The target is a recombinase family protein from an unclassified Virgibacillus; the sequence used here may be a single domain of it. The site lay along a helix near its C-terminus and the loop leading into that helix.

Target sequence: MKCVAYVRTASKNNEVALTKQMEMIKEFISEKNWKLDSVYTDVESGVKVNENLHKMIEDAQKGKIDVIVAADTTRILRTKEMANVLGKLYELNKVHLITVDNRINTFLNDDITVLNVYAYLNECEAKVMSQRIKDGKRFKKQKS

Starting design, a helical minibinder of 85 residues: SEEAKRMFARLAYFRGRVEYIDKNKENYTIEEFKEVLIELSGFMKELVDKEDLSEDDYEVYAELKQMMIKLDDLIKEKEKKEKQQ

Structure prediction before any mutation:
């Protein structure tokens, strides 16, 4: 079984974020007695976004990948388009998707509509965060 | 505001519904959990598509997110149980 990791950071030199993701993924894979075959890494760049995500998708379509592991949904399910593509990889190419936070696991749940739910939640979170930064406000403190 | 009152009433409705479902989860199917998750997604969409979000909107958003994650947890628990058969 060909198992790959996908890791992503928004910052060019955020080695800590990449290392943390890789440690989480390696521990998860080791607990399942799987071997990590390769790692796809995306770092924010000025020219191409998601370059290695697209390469991973191409490799998966060619039958080179059986399962993709990411630390959480925010790393890989960032848009509805990503959910649609990953859903088709599962349906057409039998490529599984797992997140270490256990929100996605196509071995346990073959109904891929959950991919759309998390992609939508992640899009909503980005909108809410952007609006809060523009407002210069914090979440209101709960009072008794 | 009247809009805020209606929004919090709708939130309270879903809160009660999710709490009841959680207490009575053996009587529900995975598909029924998914139906409620879709309804919550619709409410979330109406909320975040507003041009300007108030502090009340942020509070409602945070609770809706927690409820959606709770339903997802219920789905996963039931799927694991059913696959052990």
């Amino acid at each position: 079984m060909k198992c790959v990791a996908y890791v992503r950071t928004a910052s060019k030199n955020n080695e800590v974020a990449l290392t943390k993701q890789m440690e989480m993924i390696k521990e998860f894979i080791s607990e399942k007695n799987w071997k990590l075959d390769s790692v796809y890494t995306d770092v924010e760049s000025g020219v191409k976004v998601n370059e290695n995500l697209h390469k991973m998708i191409e490799d998966a379509q060619k039958g080179k990948i059986d399962v993709i592991v990411a630390a959480d949904t925010t790393r890989i399910l960032r848009t509805k388009e990503m959910a649609n593509v990953l859903g088709k990889l599962y349906e057409l190419n039998k490529v599984h998707l797992i997140t270490v936070d256990n929100r996605i696991n196509t071995f346990l749940n073959d109904d891929i509509t959950v991919l759309n739910v998390y992609a939508y939640l992640n899009e909503c979170e980005a909108k809410v965060m952007s609006q809060r930064i523009k407002d210069g406000k914090r979440f209101k403190k709960q009072k008794s | 505001s009247e809009e805020a009152k209606r929004m919090f009433a709708r939130l309270a409705y879903f809160r009660g519904r999710v709490e009841y479902i959680d207490k009575n989860k053996e009587n529900y199917t995975i598909e029924e959990f998914k139906e409620v998750l879709i309804e919550l997604s619709g409410f979330m969409k109406e909320l975040v598509d507003k041009e300007d979000l108030s502090e009340d909107d942020y509070e409602v958003y945070a609770e809706l997110k927690q409820m959606m994650i709770k339903l997802d947890d219920l789905i996963k628990e039931k799927e694991k149980k059913e696959k052990q058969q």

All structures and binding effects described here were computed, not measured. The binder met the target mainly through its second and third helices. Edits always refer to the binder, and residues numbered above 100 belong to the target. Each design was built on, and compared with, the best one so far, called the reference.

## Design 1: L53K, Y61L and K76S

L53, in the loop between those two helices, rested against the target's Q131. Y61 lay on C124, E125 and V128 and hydrogen-bonded to E125. K76 ran alongside the similarly charged R103 and hydrogen-bonded to its backbone.

Predicted binding was far weaker, and the binder could not be placed with confidence. With three contacting side chains changed together, the loss could not be assigned to any one.

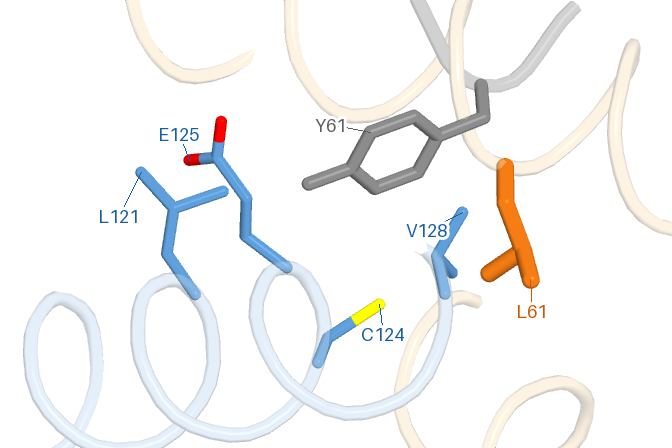
Y61L beside the target's L121, C124, E125 and V128, with the old side chain gray, the new one orange and target residues blue. These views use one predicted model apiece and draw its polar contacts as dashes; a bond that most other predictions lack is treated as absent in the text.

## Design 2: K76E

This edit reversed the charge of the lysine that lay against the target's R103 and bonded to its backbone.

It was predicted to be very harmful, again leaving no reliable pose. An acid beside an arginine looks attractive, but glutamate cannot donate a hydrogen bond to a backbone carbonyl as lysine can, and that may have mattered more.

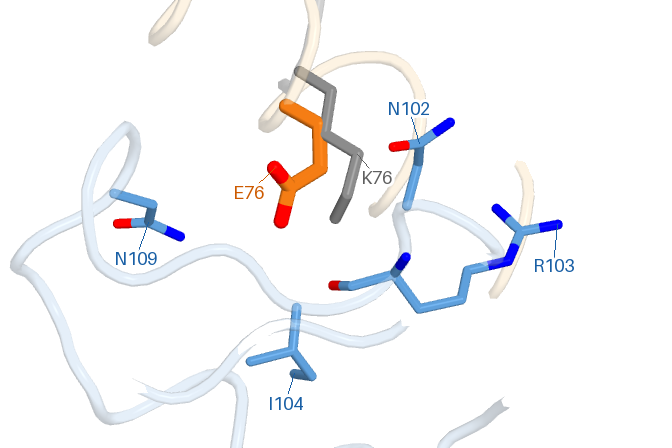
K76E with the target's N102, R103, I104 and N109.

## Design 3: L53M, E79S and K80E

L53 touched the target's Q131. Toward the end of helix 3, E79 lay against N109 and hydrogen-bonded to it, while K80 had no persistent partner.

Predicted binding was much stronger, and this became the reference, with all three edits carried forward. M53 settled on V128, a natural partner for a flexible hydrophobic side chain. S79 kept a bond to N109, lay against L108 and bonded to its backbone; E80 only grazed L108. On helix 2, I30 and K34 gained contacts with N109, and K34 with V114. The small serine may have let the target loop come closer, but no edit was tested alone.

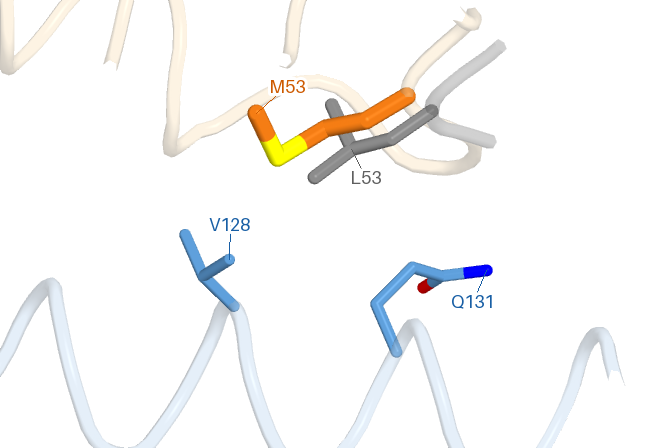
L53M with the target's V128 and Q131.

## Design 4: K76Q

In the new reference, K76 bonded to the backbone of the target's N102 and R103, leaned on both and on L108, and formed a salt bridge with D110.

Glutamine here was predicted to be very harmful. It kept a bond to the R103 backbone and touched N109, but the salt bridge was gone. Helix 2 lost its contacts with N109, and new ones at Y120 and Q131 did not compensate. Hydrogen bonding alone was apparently insufficient at this position.

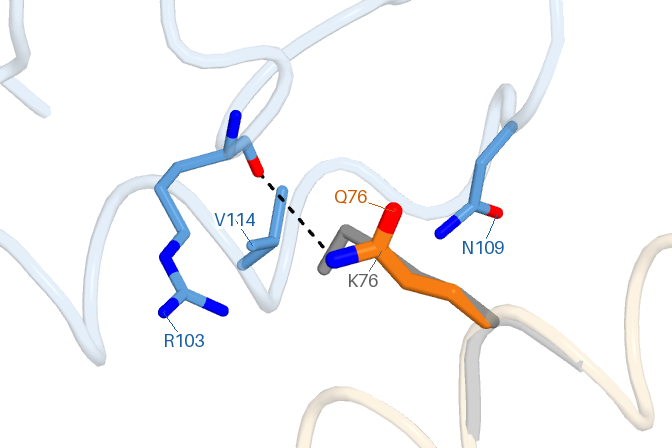
K76Q with the target's R103, N109 and V114, the old binder laid onto the new pose.

## Design 5: K83R

K83, near the binder's C-terminus, lay on the target's L108 and bonded to the backbone of F107.

The swap was predicted to be harmless but brought no gain, so lysine stayed. Arginine kept the L108 contact without the hydrogen bond, suggesting that this peripheral bond contributed little.

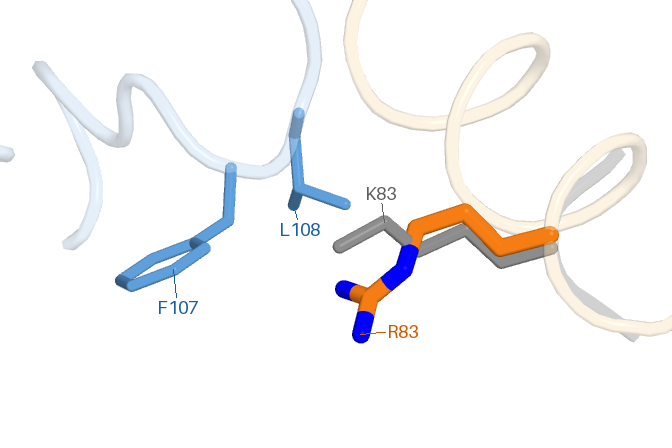
K83R with the target's F107 and L108.

## Design 6: K76Y

An aromatic side chain replaced the lysine that linked the target's N102–R103 backbone with D110.

Predicted binding fell steeply. Y76 lay against R103 but reproduced neither the backbone bonds nor the salt bridge, and I30 and K34 let go of N109. A ring against arginine seemed a poor substitute for a charged amine.

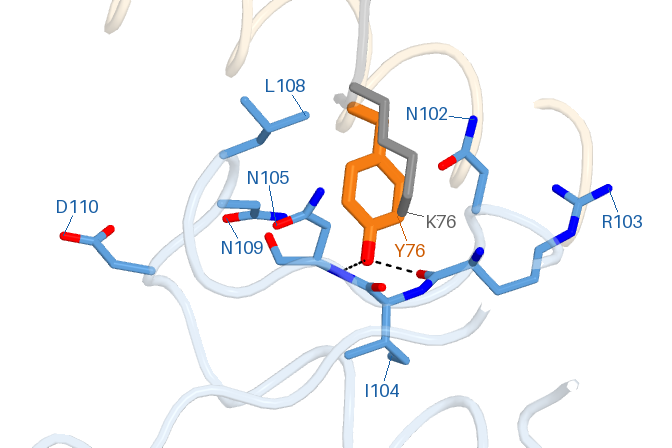
K76Y with the target's N102 through N105, L108, N109 and D110.

## Design 7: I69Q

I69, in the middle of helix 3, only brushed the target's R103.

The edit was predicted to be strongly harmful. Q69 made faint contact with R103 and Y118, I30 left N109, and K34 traded its backbone bond to N109 for one to the side chain. The contacts at position 69 did not explain so large a loss; the isoleucine may have supported the binder's own helix packing.

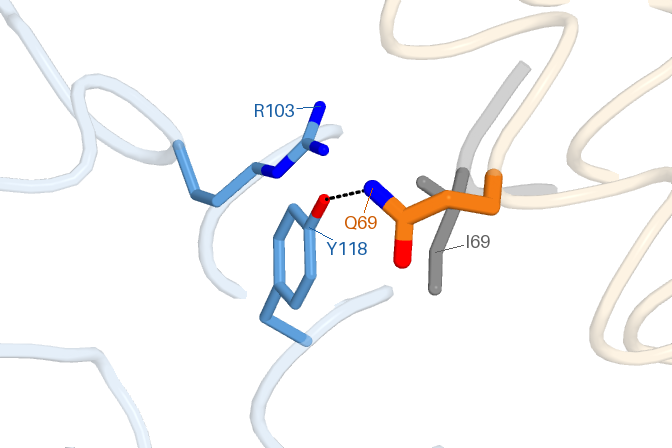
I69Q with the target's R103 and Y118.

## Design 8: K76L

Leucine kept a hydrocarbon side chain where K76 leaned on the target's N102, R103 and L108, but removed the amine that reached the backbone and D110.

The result was far weaker predicted binding. L76 still touched N102 and R103, with no polar bonds, and helix 2 lost contacts with N109 and V114. Taken with glutamate, glutamine and tyrosine, this suggested that the loop needed lysine's reach and positive tip.

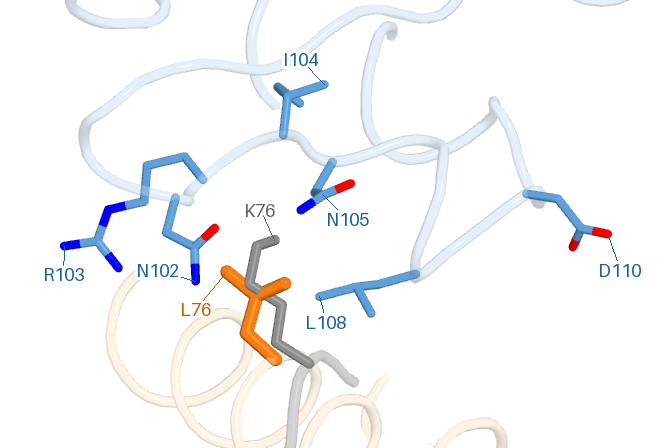
K76L with the target's N102 through N105, L108 and D110.

## Design 9: Y61I

Y61 covered the target's C124 and V128 and hydrogen-bonded to both the side chain and backbone of E125.

Predicted binding was weaker. Isoleucine reached only V128, and helix 2 again lost contacts with N109 and V114. The shorter, branched side chain probably covered too little of the target helix, although the missing hydrogen bonds could also have contributed.

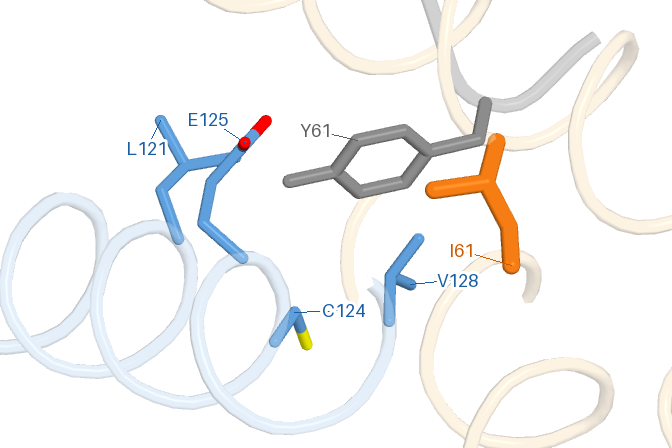
Y61I with the target's L121, C124, E125 and V128.

## Design 10: Y58L, D73E and E77K

Y58 lay across the target's V128 and R132 and bonded to D135. D73 formed a salt bridge with R103, and E77 had no regular contact.

Together these edits were predicted to be very harmful. The binder shifted, L58 scarcely reached V128, and neither E73 nor K77 held a target partner. K34 also lost its salt bridge with D111. Keeping the negative charge at 73 had not preserved the R103 pairing, but the damage could not be apportioned among the edits.

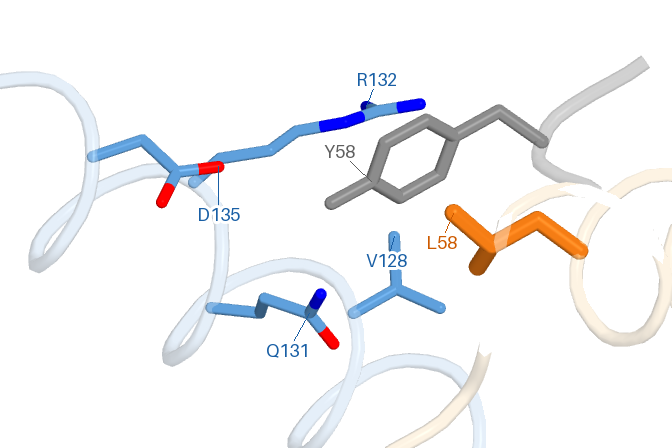
Y58L with the target's V128, Q131, R132 and D135.

## Design 11: Y61F

This edit removed just the hydroxyl from Y61, which bonded to the target's E125 while its ring covered C124 and V128.

Predicted binding was essentially unchanged, and the reference kept tyrosine. F61 lay on C124, E125 and V128 without hydrogen bonds. Set beside isoleucine, this pointed to the broad aromatic ring as the useful part of the residue.

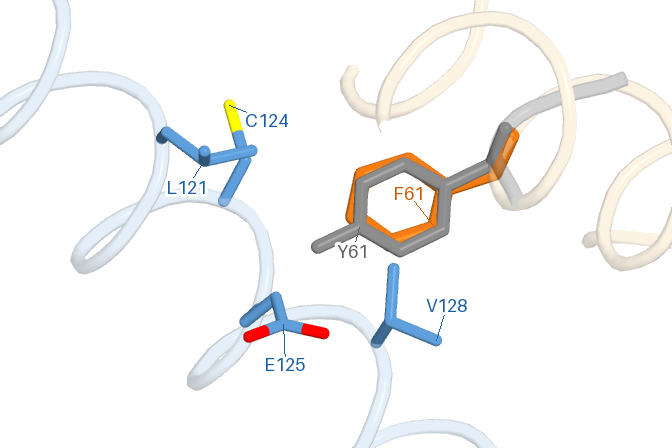
Y61F with the target's L121, C124, E125 and V128.

## Design 12: I38E

I38, on helix 2, rested against the target's T113.

The acid was predicted to be harmful. E38 found no lasting partner, and K34 lost its contact with V114. The likely cost was giving up a nonpolar contact for a charge that was better off in water.

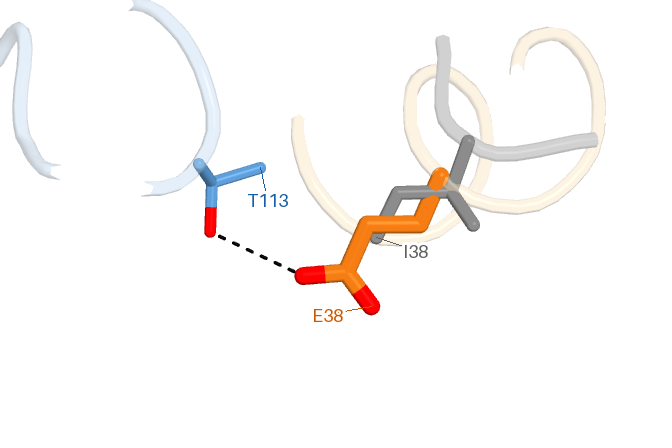
I38E with the target's T113.

## Design 13: L37V, K45R and E82A

L37 sat against the target's V117. K45 lay on Y120, with a backbone hydrogen bond between them, and E82 had no consistent target contact.

Predicted binding dropped sharply. V37 and R45 nevertheless kept the same partners, and A82 had none. The losses lay elsewhere: I30 with N109, M44 with C124, and the K76 bond to the N102 backbone. Valine is smaller than leucine and less suited to a helix, so it may have disturbed helix 2, but the edited residues' contacts offered no explanation.

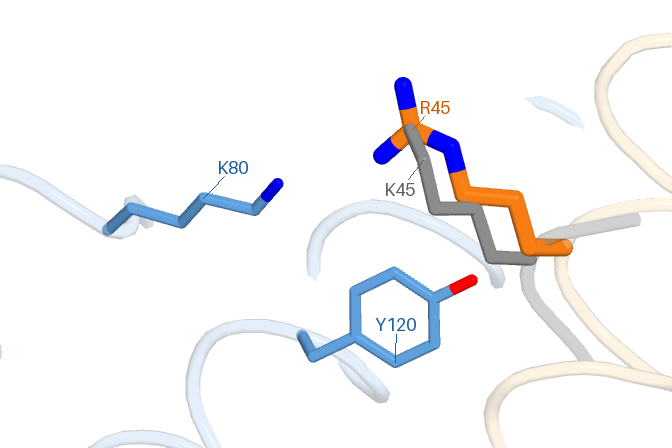
K45R with the target's own K80 and Y120.

## Design 14: E80K

The binder's E80, at the fringe of the target's L108, was returned to the original lysine.

The reversal was predicted to be neutral and was not kept. K80 lay against L108. The charge here apparently mattered little, so the gain in design 3 more likely came from L53M, E79S or both.

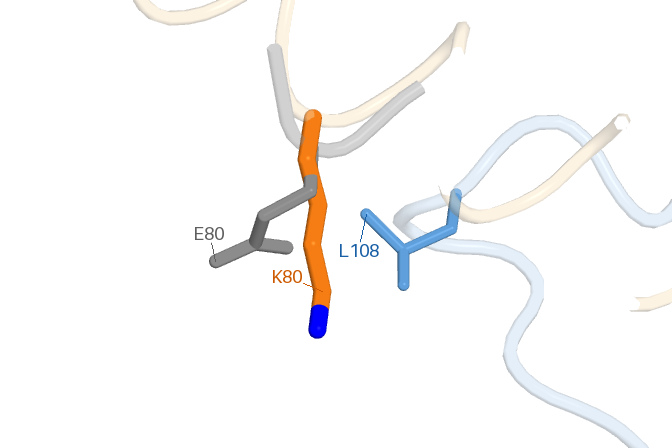
E80K with the target's L108.

## Design 15: D72L

D72 formed a salt bridge with the target's R103 and both touched and hydrogen-bonded to Y118. It also sat close to the similarly charged D110.

This edit was predicted to be helpful and was carried forward in a new reference. L72 nestled against V117 and Y118, and E80 gained a bond to N102. Covering a hydrophobic patch and removing an acid near D110 probably outweighed the lost polar bonds. The I30 and K34 contacts with N109 and V114 disappeared here too, so their loss alone was unlikely to explain the earlier setbacks.

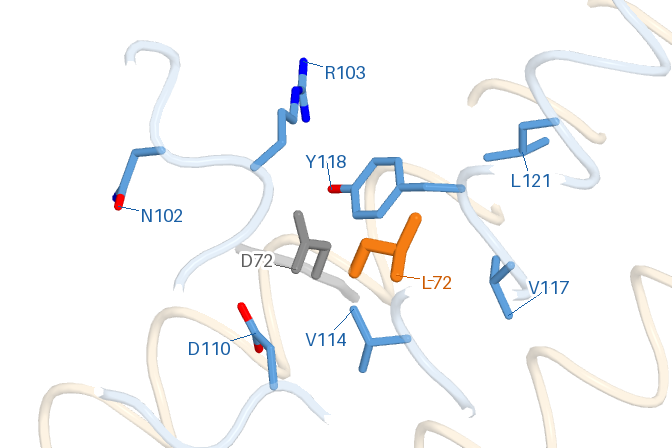
D72L with the target's N102, R103, D110, V114, V117, Y118 and L121.

## Design 16: D49E, M53L and L72Q

D49 paired with the target's K127, M53 rested on V128, and L72 covered V117 and Y118.

Predicted binding was much weaker. E49 hardly reached K127, and L53 went back to Q131. Q72 bonded to Y118 and the R103 backbone and touched V114 and Y118, but left V117. Helix 2 regained N109 while losing contacts with Y120 and L121. Poorer hydrophobic coverage was a plausible cause, though no edit was isolated.

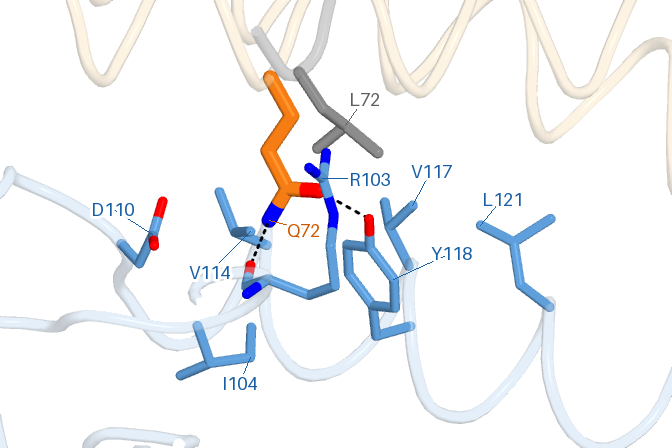
L72Q with the target's R103, I104, D110, V114, V117, Y118 and L121.

## Design 17: Y58L

Here Y58 was edited alone. It lay on the target's V128, Q131 and R132 and bonded to D135.

The edit was predicted to be harmless, with no advantage to justify keeping it. L58 merely skimmed V128 and F139, and M53 lost V128 as well. These contacts thus seemed dispensable in this reference. That shifted suspicion for design 10 toward D73E or E77K, although that design had lacked L72.

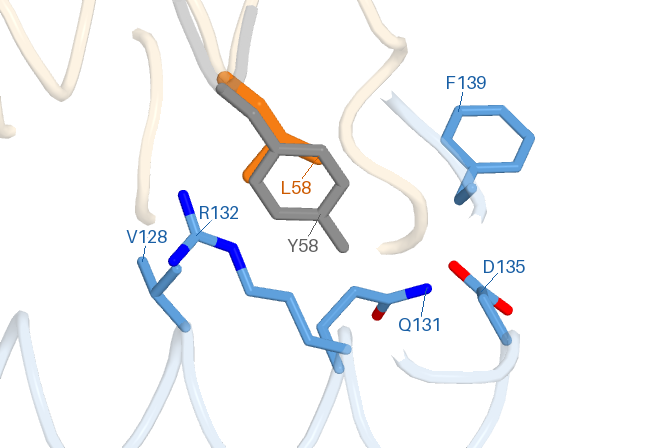
Y58L with the target's V128, Q131, R132, D135 and F139.

## Design 18: K45R, D49Q and K65R

K45 shared a backbone hydrogen bond with the target's Y120. D49 and K65 formed salt bridges with K127 and E125, respectively.

Predicted binding hardly moved, and the reference stood. R45 kept its bond, while R65 kept the E125 bridge and added a bond to the L121 backbone. Q49 was left with only slight contact to K127, and V48 lost that residue. The K127 bridge appeared expendable, unless the arginines offset its loss.

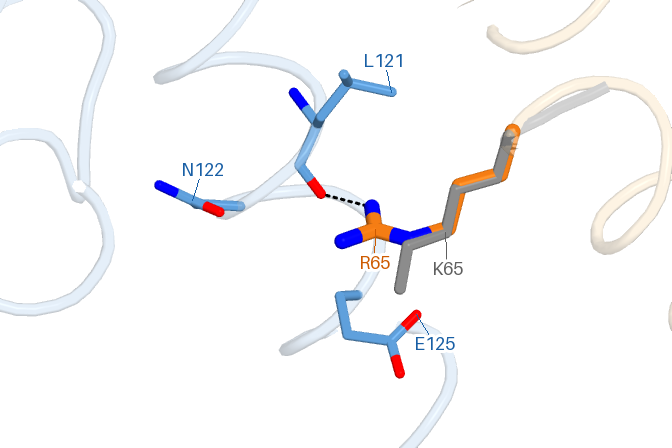
K65R with the target's L121, N122 and E125.

## What the target wants from a binder

The best design was design 15, carrying L53M, D72L, E79S and K80E. Its interface was modelled with confidence, and its predicted binding was far stronger than the starting design's.

Final sequence: SEEAKRMFARLAYFRGRVEYIDKNKENYTIEEFKEVLIELSGFMKELVDKEDMSEDDYEVYAELKQMMIKLLDLIKEKSEKEKQQ

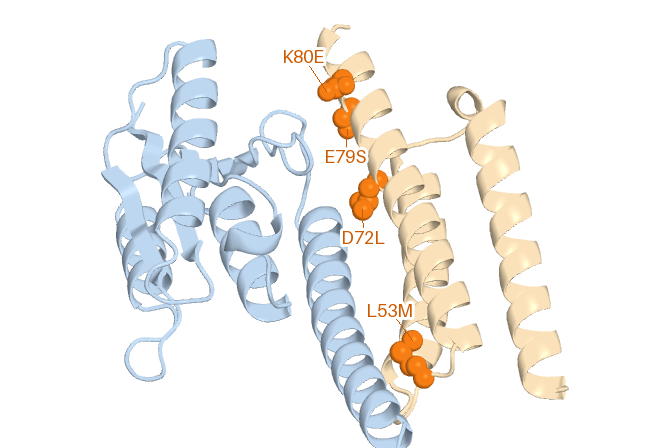
The final complex, with the target pale blue, the binder pale orange and side chains that differ from the start as orange spheres.

The predictions favored a binder that covered the nonpolar face of the target helix and held the preceding loop with a positive charge. Lysine at binder position 76, reaching D110, was the clearest requirement: acidic, neutral polar, aromatic and aliphatic replacements all fared badly. Position 72 favored leucine over aspartate against V117 and Y118, and position 61 needed an aromatic ring over C124 and V128, with the hydroxyl optional. M44, V48 and M68 filled out this surface around L121 and C124, though they were never edited.

The predictions also favored keeping isoleucine at 38 and 69. M53, S79 and the D73 bridge to R103 were worth retaining, on the weaker evidence of combined edits. Positions 45, 49, 58, 65, 80 and 83 tolerated the substitutions tried on them in at least one design. The edits to avoid were those that removed the amine at 76, dropped the ring at 61, or put polar side chains at 38 or 69.